# Substitutions in a minibinder against a Rap1a immunity protein domain

The target was a Rap1a immunity protein domain-containing protein from Gammaproteobacteria: MRQLFKWISAVMVGVLLSSTSFAQTKHPDYSPQIKESFLSGCILDPELTNYCHCIINDLPNHLSEKAFGRASEALMRGEMTAETEGVAKSISRCLPEVPETLMQPQ

The starting design was a 79-residue minibinder: NLVKRAYLKLQRRLFRLIREAEGDPEVYEQLINLLAALIINYPMFDPRVKKGEGPKEELEKEIEEIMERIGEKVEEVVQ

Here is the predicted structure of the unmutated complex.
């Protein structure tokens, strides 16, 4: 009984870590090439570094890498699709990472 | 660089308008979509822009047209 409780506690910790990993992203992490390409363009203002990292790390919760590519092409054309909504979700969710100085245009 | 300056000016305007629109879900959503389009479309994402070459005249024109389209839609949304 004491040994079983120890195993249950270790499993619960392992399950929480595994569940946290799955719960954090529905899709695999993007390739380094895609992340570098996104970040190099997103971080035009160094104060947006945290915002840009938040976005690229959140995107796999909404879109696979291929779906992100399709959404990017649609956004280039000014089109809104179910996949472009996935990009918008990460953009909106990460707004708290934008410094207040950039939210106030003075 | 004038293109970068115009881009950052439009981006900052979008952040301010989004903050102001937090009480209006329809306007908020439209501004978020425009911000997404702006962030995705800067030339550093374009695979045609090689490291060390910078934007070509054709790419600068494309970026300026995209920013103009976004800017026009921003004005329509906030009217």
């Amino acid at each position: 009984m004491r040994q079983l409780f120890k195993w249950i506690s270790a499993v619960m910790v392992g399950v929480l870590l595994s569940s946290t990993s799955f719960a954090q992203t529905k899709h695999p992490d993007y390739s380094p090439q895609i992340k570098e390409s996104f970040l190099s363009g997103c971080i035009l203002d160094p104060e947006l570094t945290n915002y840009c990292h938040c976005i690229i790390n959140d995107l796999p919760n909404h879109l696979s890498e291929k779906a992100f590519g399709r959404a990017s092409e649609a956004l280039m054309r000014g089109e809104m699709t179910a996949e472009t909504e996935g990009v918008a979700k990460s953009i909106s969710r990460c707004l708290p990472e934008v410094p207040e100085t950039l939210m106030q245009p003075q | 660089n004038l293109v970068k300056r115009a881009y950052l000016k439009l981006q900052r305007r979008l952040f301010r308008l989004i903050r102001e629109a937090e009480g209006d879900p329809e306007v908020y959503e439209q501004l978020i979509n425009l911000l997404a389009a702006l962030i995705i479309n800067y030339p550093m994402f374009d695979p045609r822009v090689k490291k060390g070459e910078g934007p070509k005249e054709e790419l600068e024109k494309e970026i300026e047209e995209i920013m103009e389209r976004i800017g026009e839609k921003v004005e329509e949304v906030v009217q």

The site was a largely hydrophobic surface of target helices and loops. From the binder's first helix, Lys4, Tyr7 and Leu8 met the target's Leu44, while Phe15 lay against its Leu48, Tyr51, Leu95, Val98 and Met103. The binder's second helix covered a patch including the target's Phe38, Phe68, Leu75, Val87 and Ile91.

All structures and binding effects described here came from a model, and none was measured experimentally. Each round made substitutions in the binder and compared the result with the best design so far.

## Round 1: alanine 36 to phenylalanine and isoleucine 39 to glutamate

This pair was predicted to impair binding severely and was discarded. Where alanine had only grazed the target, Phe36 pressed against its Leu75, Val87 and Ile91. Glu39 gave up isoleucine's packing on the target's Phe38 and Ile91 for a hydrogen bond to its Tyr51. Crowding by the ring or burial of a charge could explain the loss, but the two were not separated.

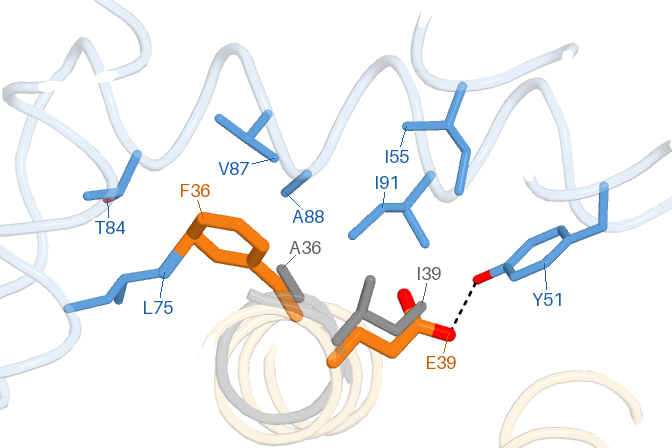
Alanine 36 to phenylalanine and isoleucine 39 to glutamate near the target's Tyr51, Leu75 and Ile91, with old side chains gray, new ones orange and target residues blue. Dashes in these pictures mark polar contacts in a single prediction; the text follows the consensus of the predictions, so the two can differ.

## Round 2: arginine 19 to asparagine and tyrosine 42 to phenylalanine

The double substitution ranked level with the starting design, which was kept. Asn19 lost arginine's salt bridge to the target's Glu100 but stayed against its Met103, hydrogen bonding to that residue's backbone. Phe42 met the target's Leu44 as tyrosine had, suggesting that the hydroxyl contributed little.

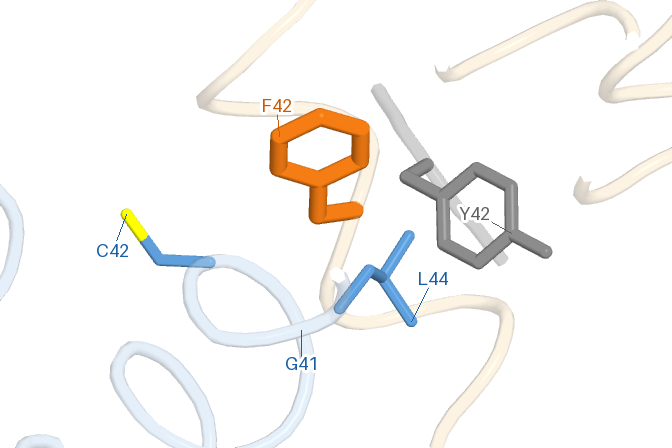
Tyrosine 42 to phenylalanine beside the target's Gly41, Cys42 and Leu44.

## Round 3: arginine 19 to lysine and isoleucine 66 to alanine

Predicted binding hardly moved, and neither change was retained. Lys19 still touched the target's Met103 but, despite its positive charge, did not pair with Glu100. In the binder's third helix, Ala66 lost a marginal contact with the target's Met76. Again the salt bridge looked dispensable.

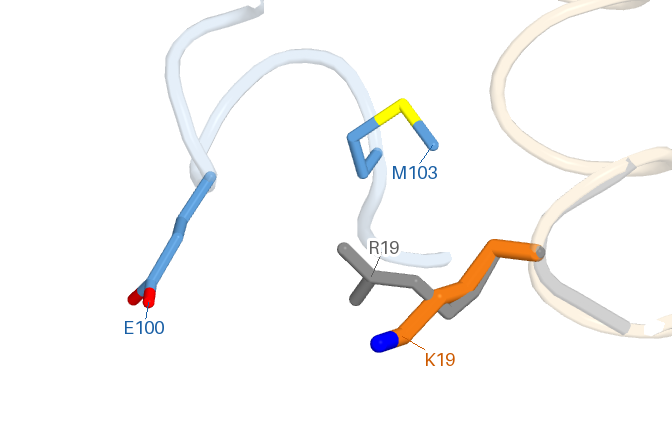
Arginine 19 to lysine with the target's Glu100 and Met103.

## Round 4: phenylalanine 45 to leucine

Leucine left the ranking essentially unchanged and was not adopted. The binder's ring had rested on the target's Ser37 and Phe38, whereas the smaller side chain found no lasting contact. That packing apparently added little.

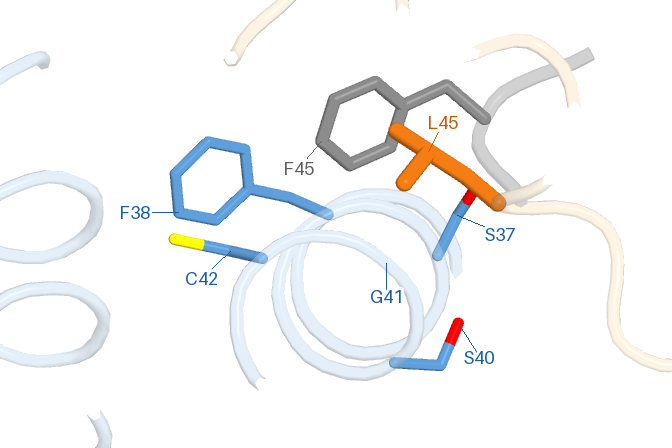
Phenylalanine 45 to leucine near the target's Ser37 and Phe38.

## Round 5: tyrosine 28 to arginine

By the model, the arginine variant was about as likely to bind, and it was set aside. The binder's Tyr28 had hydrogen bonded to the target's Ser92 and leaned on its Leu95. Arginine only brushed both, so neither interaction seemed essential.

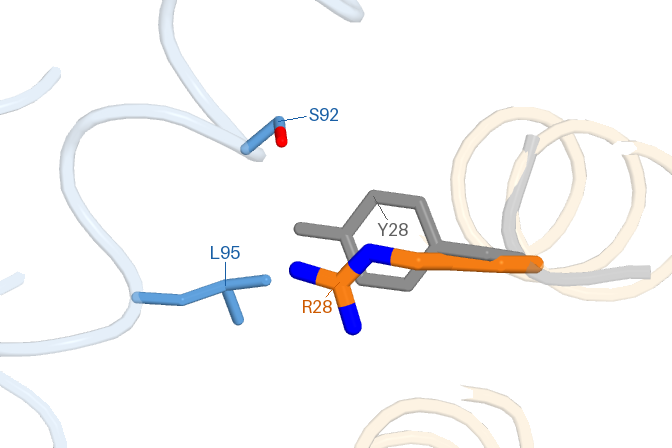
Tyrosine 28 to arginine beside the target's Ser92 and Leu95.

## Round 6: phenylalanine 45 to tyrosine

Adding a hydroxyl made no clear difference to predicted binding, so phenylalanine stayed. The ring traded the target's Ser37 and Phe38 for its Ser40, Gly41 and Leu44. Together with the leucine result, this suggested a position with no strongly preferred partner.

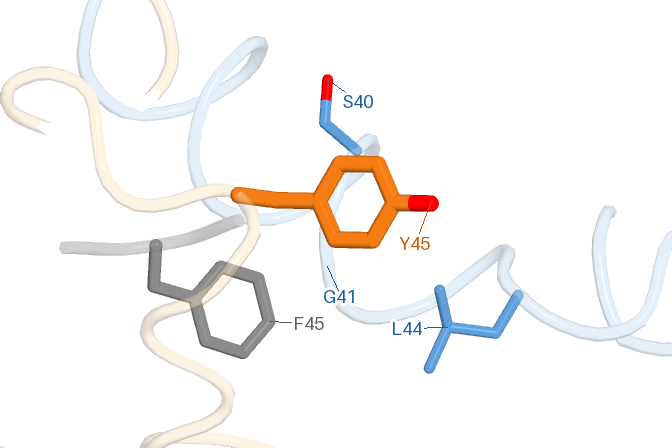
Phenylalanine 45 to tyrosine by the target's Ser40, Gly41 and Leu44, with the old binder overlaid on the new pose.

## Round 7: isoleucine 39 to methionine

Methionine ranked alongside isoleucine and did not replace it. It kept contact with the target's Ile91 and exchanged Phe38 for Tyr51. A flexible, nonpolar side chain of similar volume could plausibly fill the same space.

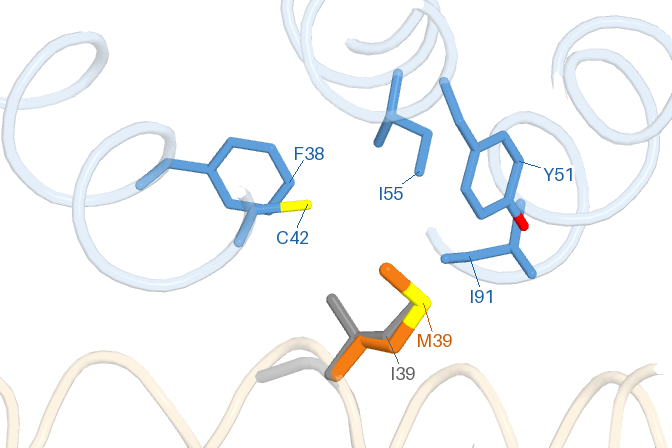
Isoleucine 39 to methionine among the target's Phe38, Tyr51 and Ile91.

## Round 8: leucine 8 to methionine

This substitution was predicted neither to stabilize nor to destabilize the complex, and it was dropped. Contact shifted from the target's Leu44 to the neighboring Asp45, while the binder's Phe15 picked up the target's Leu102. The rearrangement appeared to be an even trade.

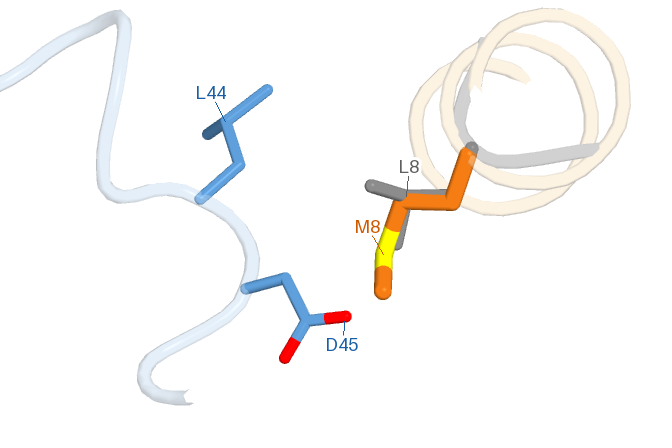
Leucine 8 to methionine next to the target's Leu44 and Asp45.

## Round 9: alanine 37 to asparagine

With asparagine the ranking held steady, and alanine remained. Both side chains skimmed the target's Leu75, and asparagine also approached its Gly78. The amide gained no hydrogen bond to the target, which may be why it offered no advantage.

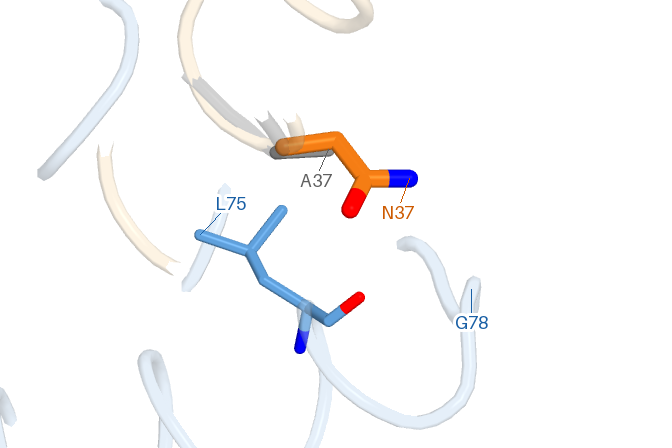
Alanine 37 to asparagine near the target's Leu75 and Gly78.

## Round 10: isoleucine 40 to glutamate

The glutamate variant was predicted to bind about as tightly and was not carried forward. Like isoleucine, it lay against the target's Phe68, Ser72, Leu75 and Val87, and it added a hydrogen bond to Ser72. A charge is usually costly among hydrophobic groups, but the retained packing and the polar partner may have compensated.

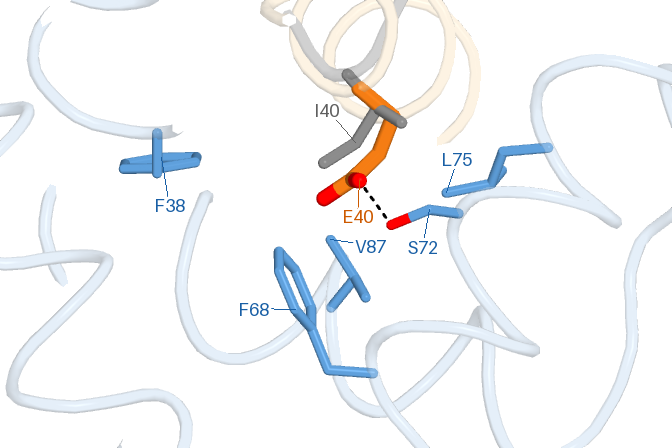
Isoleucine 40 to glutamate among the target's Phe68, Ser72, Leu75 and Val87.

## Round 11: tyrosine 42 to asparagine and arginine 69 to glutamate

These changes had no appreciable effect on rank, leaving the starting design in place. Asn42 let go of the target's Leu44 and hydrogen bonded to the backbone of its Gly41. In the binder's third helix, Glu69 lost arginine's glancing contacts with the target's Met76, Arg77 and Gly78. Position 42 thus seemed not to require a ring.

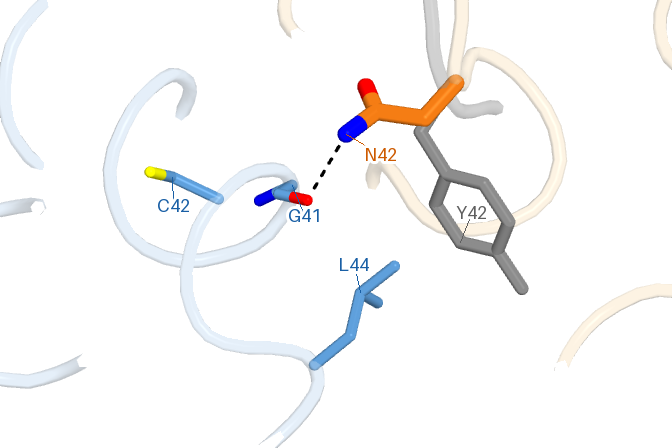
Tyrosine 42 to asparagine by the target's Gly41 and Leu44.

## Round 12: proline 43 to tyrosine and glycine 71 to alanine

The pair was predicted to improve binding and became the best design so far. Proline had made no stable target contact, but Tyr43 reached the target's Ser37, Phe38 and Phe68, aromatic company that suits a tyrosine ring. The binder's Ile40 and Met44 also gained contacts with the target's Met76 and Ser72, respectively.

Position 71 stayed clear of the target, although alanine generally favors a helix more than glycine does. New packing, a steadier third helix or both could have helped, since neither substitution was tested alone.

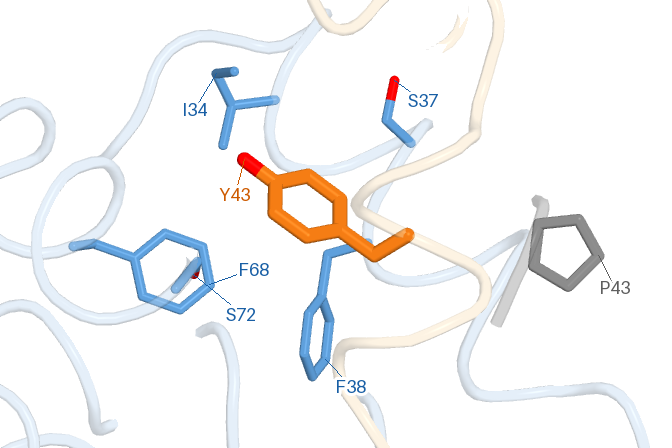
Proline 43 to tyrosine near the target's Ser37, Phe38 and Phe68, with the old binder overlaid on the new pose.

## Round 13: proline 47 to valine

Valine ranked higher and joined Tyr43 and Ala71 in the best design so far. It made only faint contact with the target's Ser37, where proline had made none that lasted, which hardly explained the gain.

Elsewhere, the binder's Ala36 and Ile40 settled against the target's Ala88 and Val87, and its Asn41 hydrogen bonded to the backbone of the target's Leu75, while binder residues Leu8 and Ile32 lost some packing. Proline lacks the backbone hydrogen that helices rely on, so replacing it may have let the second helix seat differently.

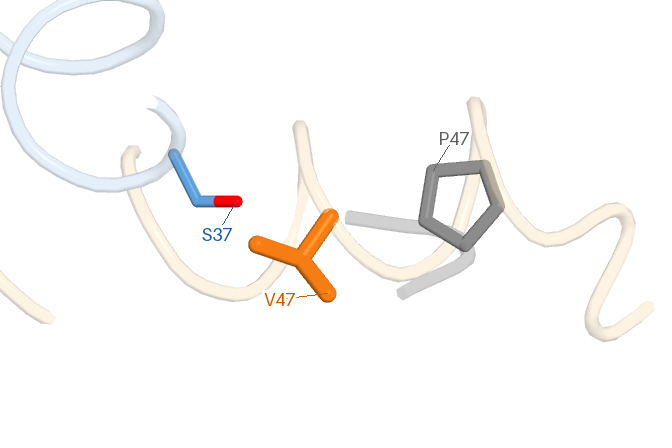
Proline 47 to valine beside the target's Ser37, with the old binder overlaid on the new pose.

## Round 14: phenylalanine 15 to valine and arginine 19 to lysine

This variant was predicted to bind more weakly and was rejected. Phe15 had spanned the target's Leu48, Tyr51, Leu95, Val98 and Met103, but valine reached only Val98. Lys19 again missed the target's Glu100. Because lysine had been tolerated in round 3, the lost hydrophobic coverage was the likelier cause, though valine was never tried alone.

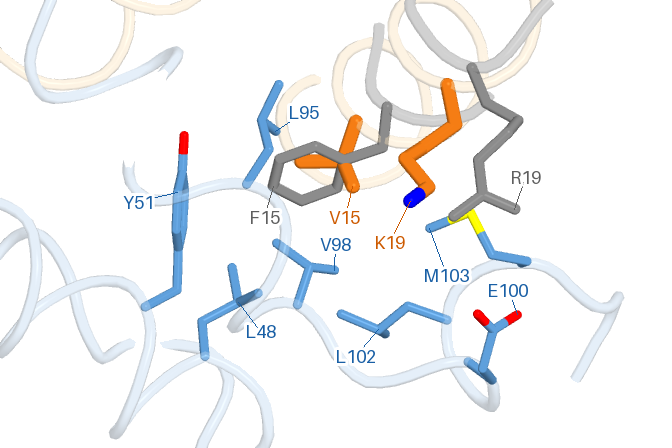
Phenylalanine 15 to valine and arginine 19 to lysine with the target's Tyr51, Leu95, Val98, Glu100 and Met103.

## Round 15: arginine 16 to tryptophan

Tryptophan produced no clear change in predicted binding and was not kept. It retained arginine's contacts with the target's Gln104 and Pro105 but lost Met103, whose backbone gained a hydrogen bond from the binder's Arg19. This terminal stretch of the target seemed indifferent to charge or aromatic bulk here.

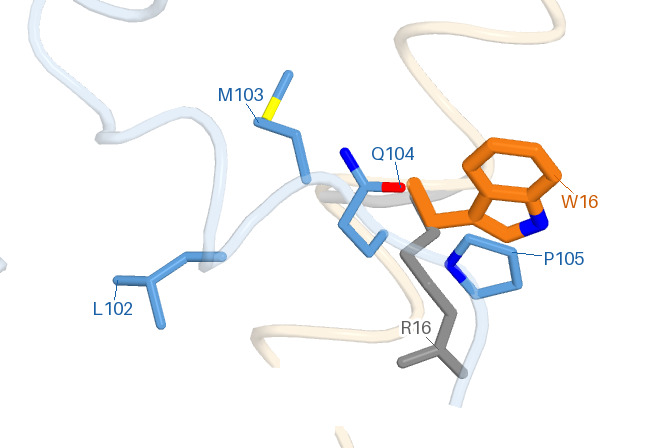
Arginine 16 to tryptophan along the target's Met103, Gln104 and Pro105.

## Round 16: isoleucine 39 to tryptophan

By the model, the tryptophan variant was far less likely to bind, and it was discarded. The ring kept the target's Phe38 and Ile91 and also reached its Cys42 and Ile55. However, the binder's Ala36, Ile40 and Asn41 lost the contacts gained in round 13, though other packing appeared nearby. Since methionine had been tolerated, the large, rigid ring probably overfilled the space and shifted the helix.

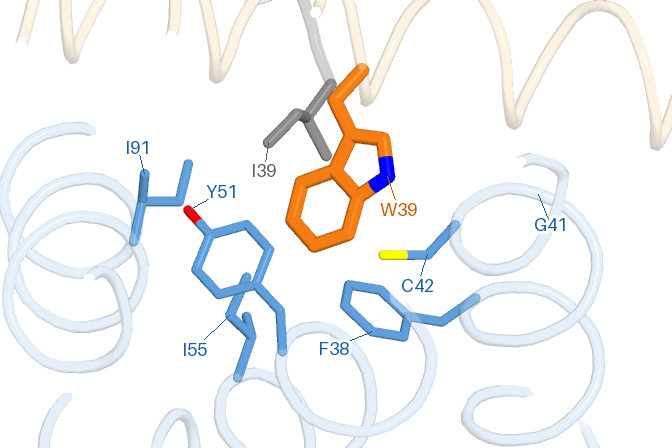
Isoleucine 39 to tryptophan among the target's Phe38, Cys42, Ile55 and Ile91.

## Round 17: lysine 4 to arginine and aspartate 46 to threonine

The two substitutions ranked on a par with the best design so far, which stood. Arg4 kept lysine's packing on the target's Leu44 and added a hydrogen bond to its backbone. Thr46 touched the target's Gly41 as aspartate had. The extra bond, possibly exposed to competing water, brought no evident benefit.

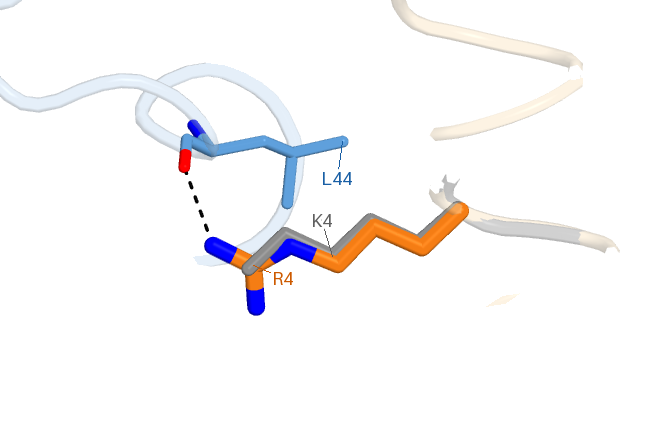
Lysine 4 to arginine beside the target's Leu44.

## Round 18: arginine 19 to phenylalanine

Phenylalanine left the predicted stability of the complex about the same and was not adopted. It exchanged the salt bridge to the target's Glu100 for packing on its Leu95. Every residue tried here touched the target's Met103, a contact that did not depend on charge.

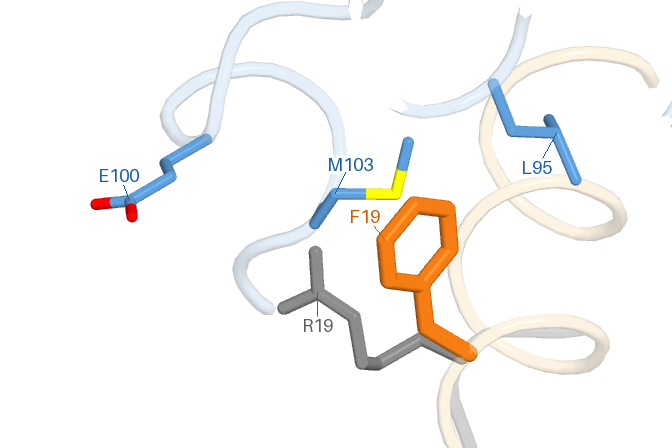
Arginine 19 to phenylalanine with the target's Leu95, Glu100 and Met103.

## Round 19: arginine 12 to glutamine and phenylalanine 15 to isoleucine

This combination ranked much the same and was not retained. Ile15 lost the target's Leu48 and Tyr51 but, unlike valine, held Leu95 and Met103 as well as Val98. Gln12 stayed against the target's Leu102, hydrogen bonded to its backbone and reached Met103. The binder's Arg19 also gained hydrogen bonds to the target backbone. Isoleucine may have been just large enough, or its neighbors may have compensated.

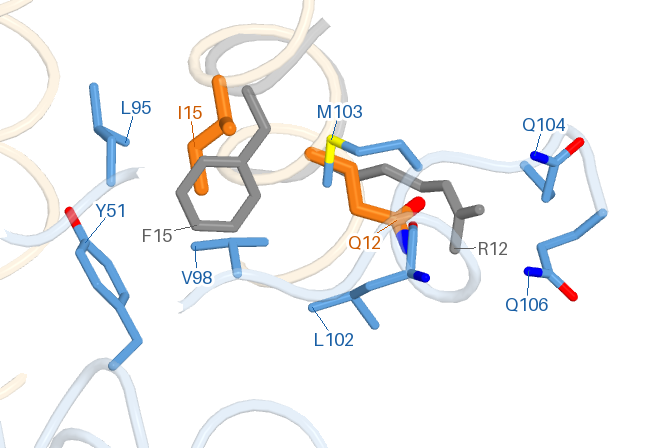
Arginine 12 to glutamine and phenylalanine 15 to isoleucine near the target's Leu95, Val98, Leu102 and Met103.

## The final design

The best design overall came from round 13 and carried proline 43 to tyrosine, proline 47 to valine and glycine 71 to alanine. It ranked far higher than the start, with a confidently predicted interface.

Its sequence was: NLVKRAYLKLQRRLFRLIREAEGDPEVYEQLINLLAALIINYYMFDVRVKKGEGPKEELEKEIEEIMERIAEKVEEVVQ

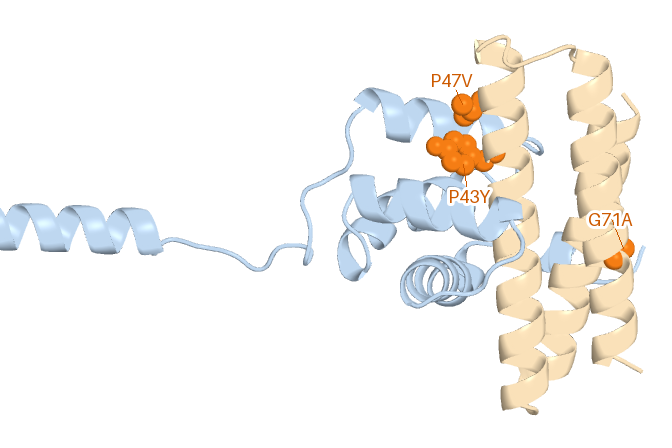
The final complex, with the target pale blue, the binder pale orange and side chains that differ from the start as orange spheres.

## What this target wants from a binder

The predictions favored hydrophobic side chains of well-matched size. Binder position 39 suited isoleucine or methionine against the target's Ile91. Position 15 suited phenylalanine across the target's Leu95, Val98 and Met103, with isoleucine tolerated alongside Gln12. Position 40 covered the patch around the target's Phe68 and Leu75, yet accepted glutamate with a hydrogen-bonding partner.

The gains came from replacing the prolines in the binder's second helix, with valine at 47 and, together with Ala71, a tyrosine at 43 facing the target's Phe38 and Phe68. Binder positions 16, 19, 28, 42 and 45 were permissive, and added hydrogen bonds brought no reliable advantage.

The model argued against tryptophan at binder position 39, against combining Phe36 with Glu39 and, less directly, against shrinking position 15 to valine.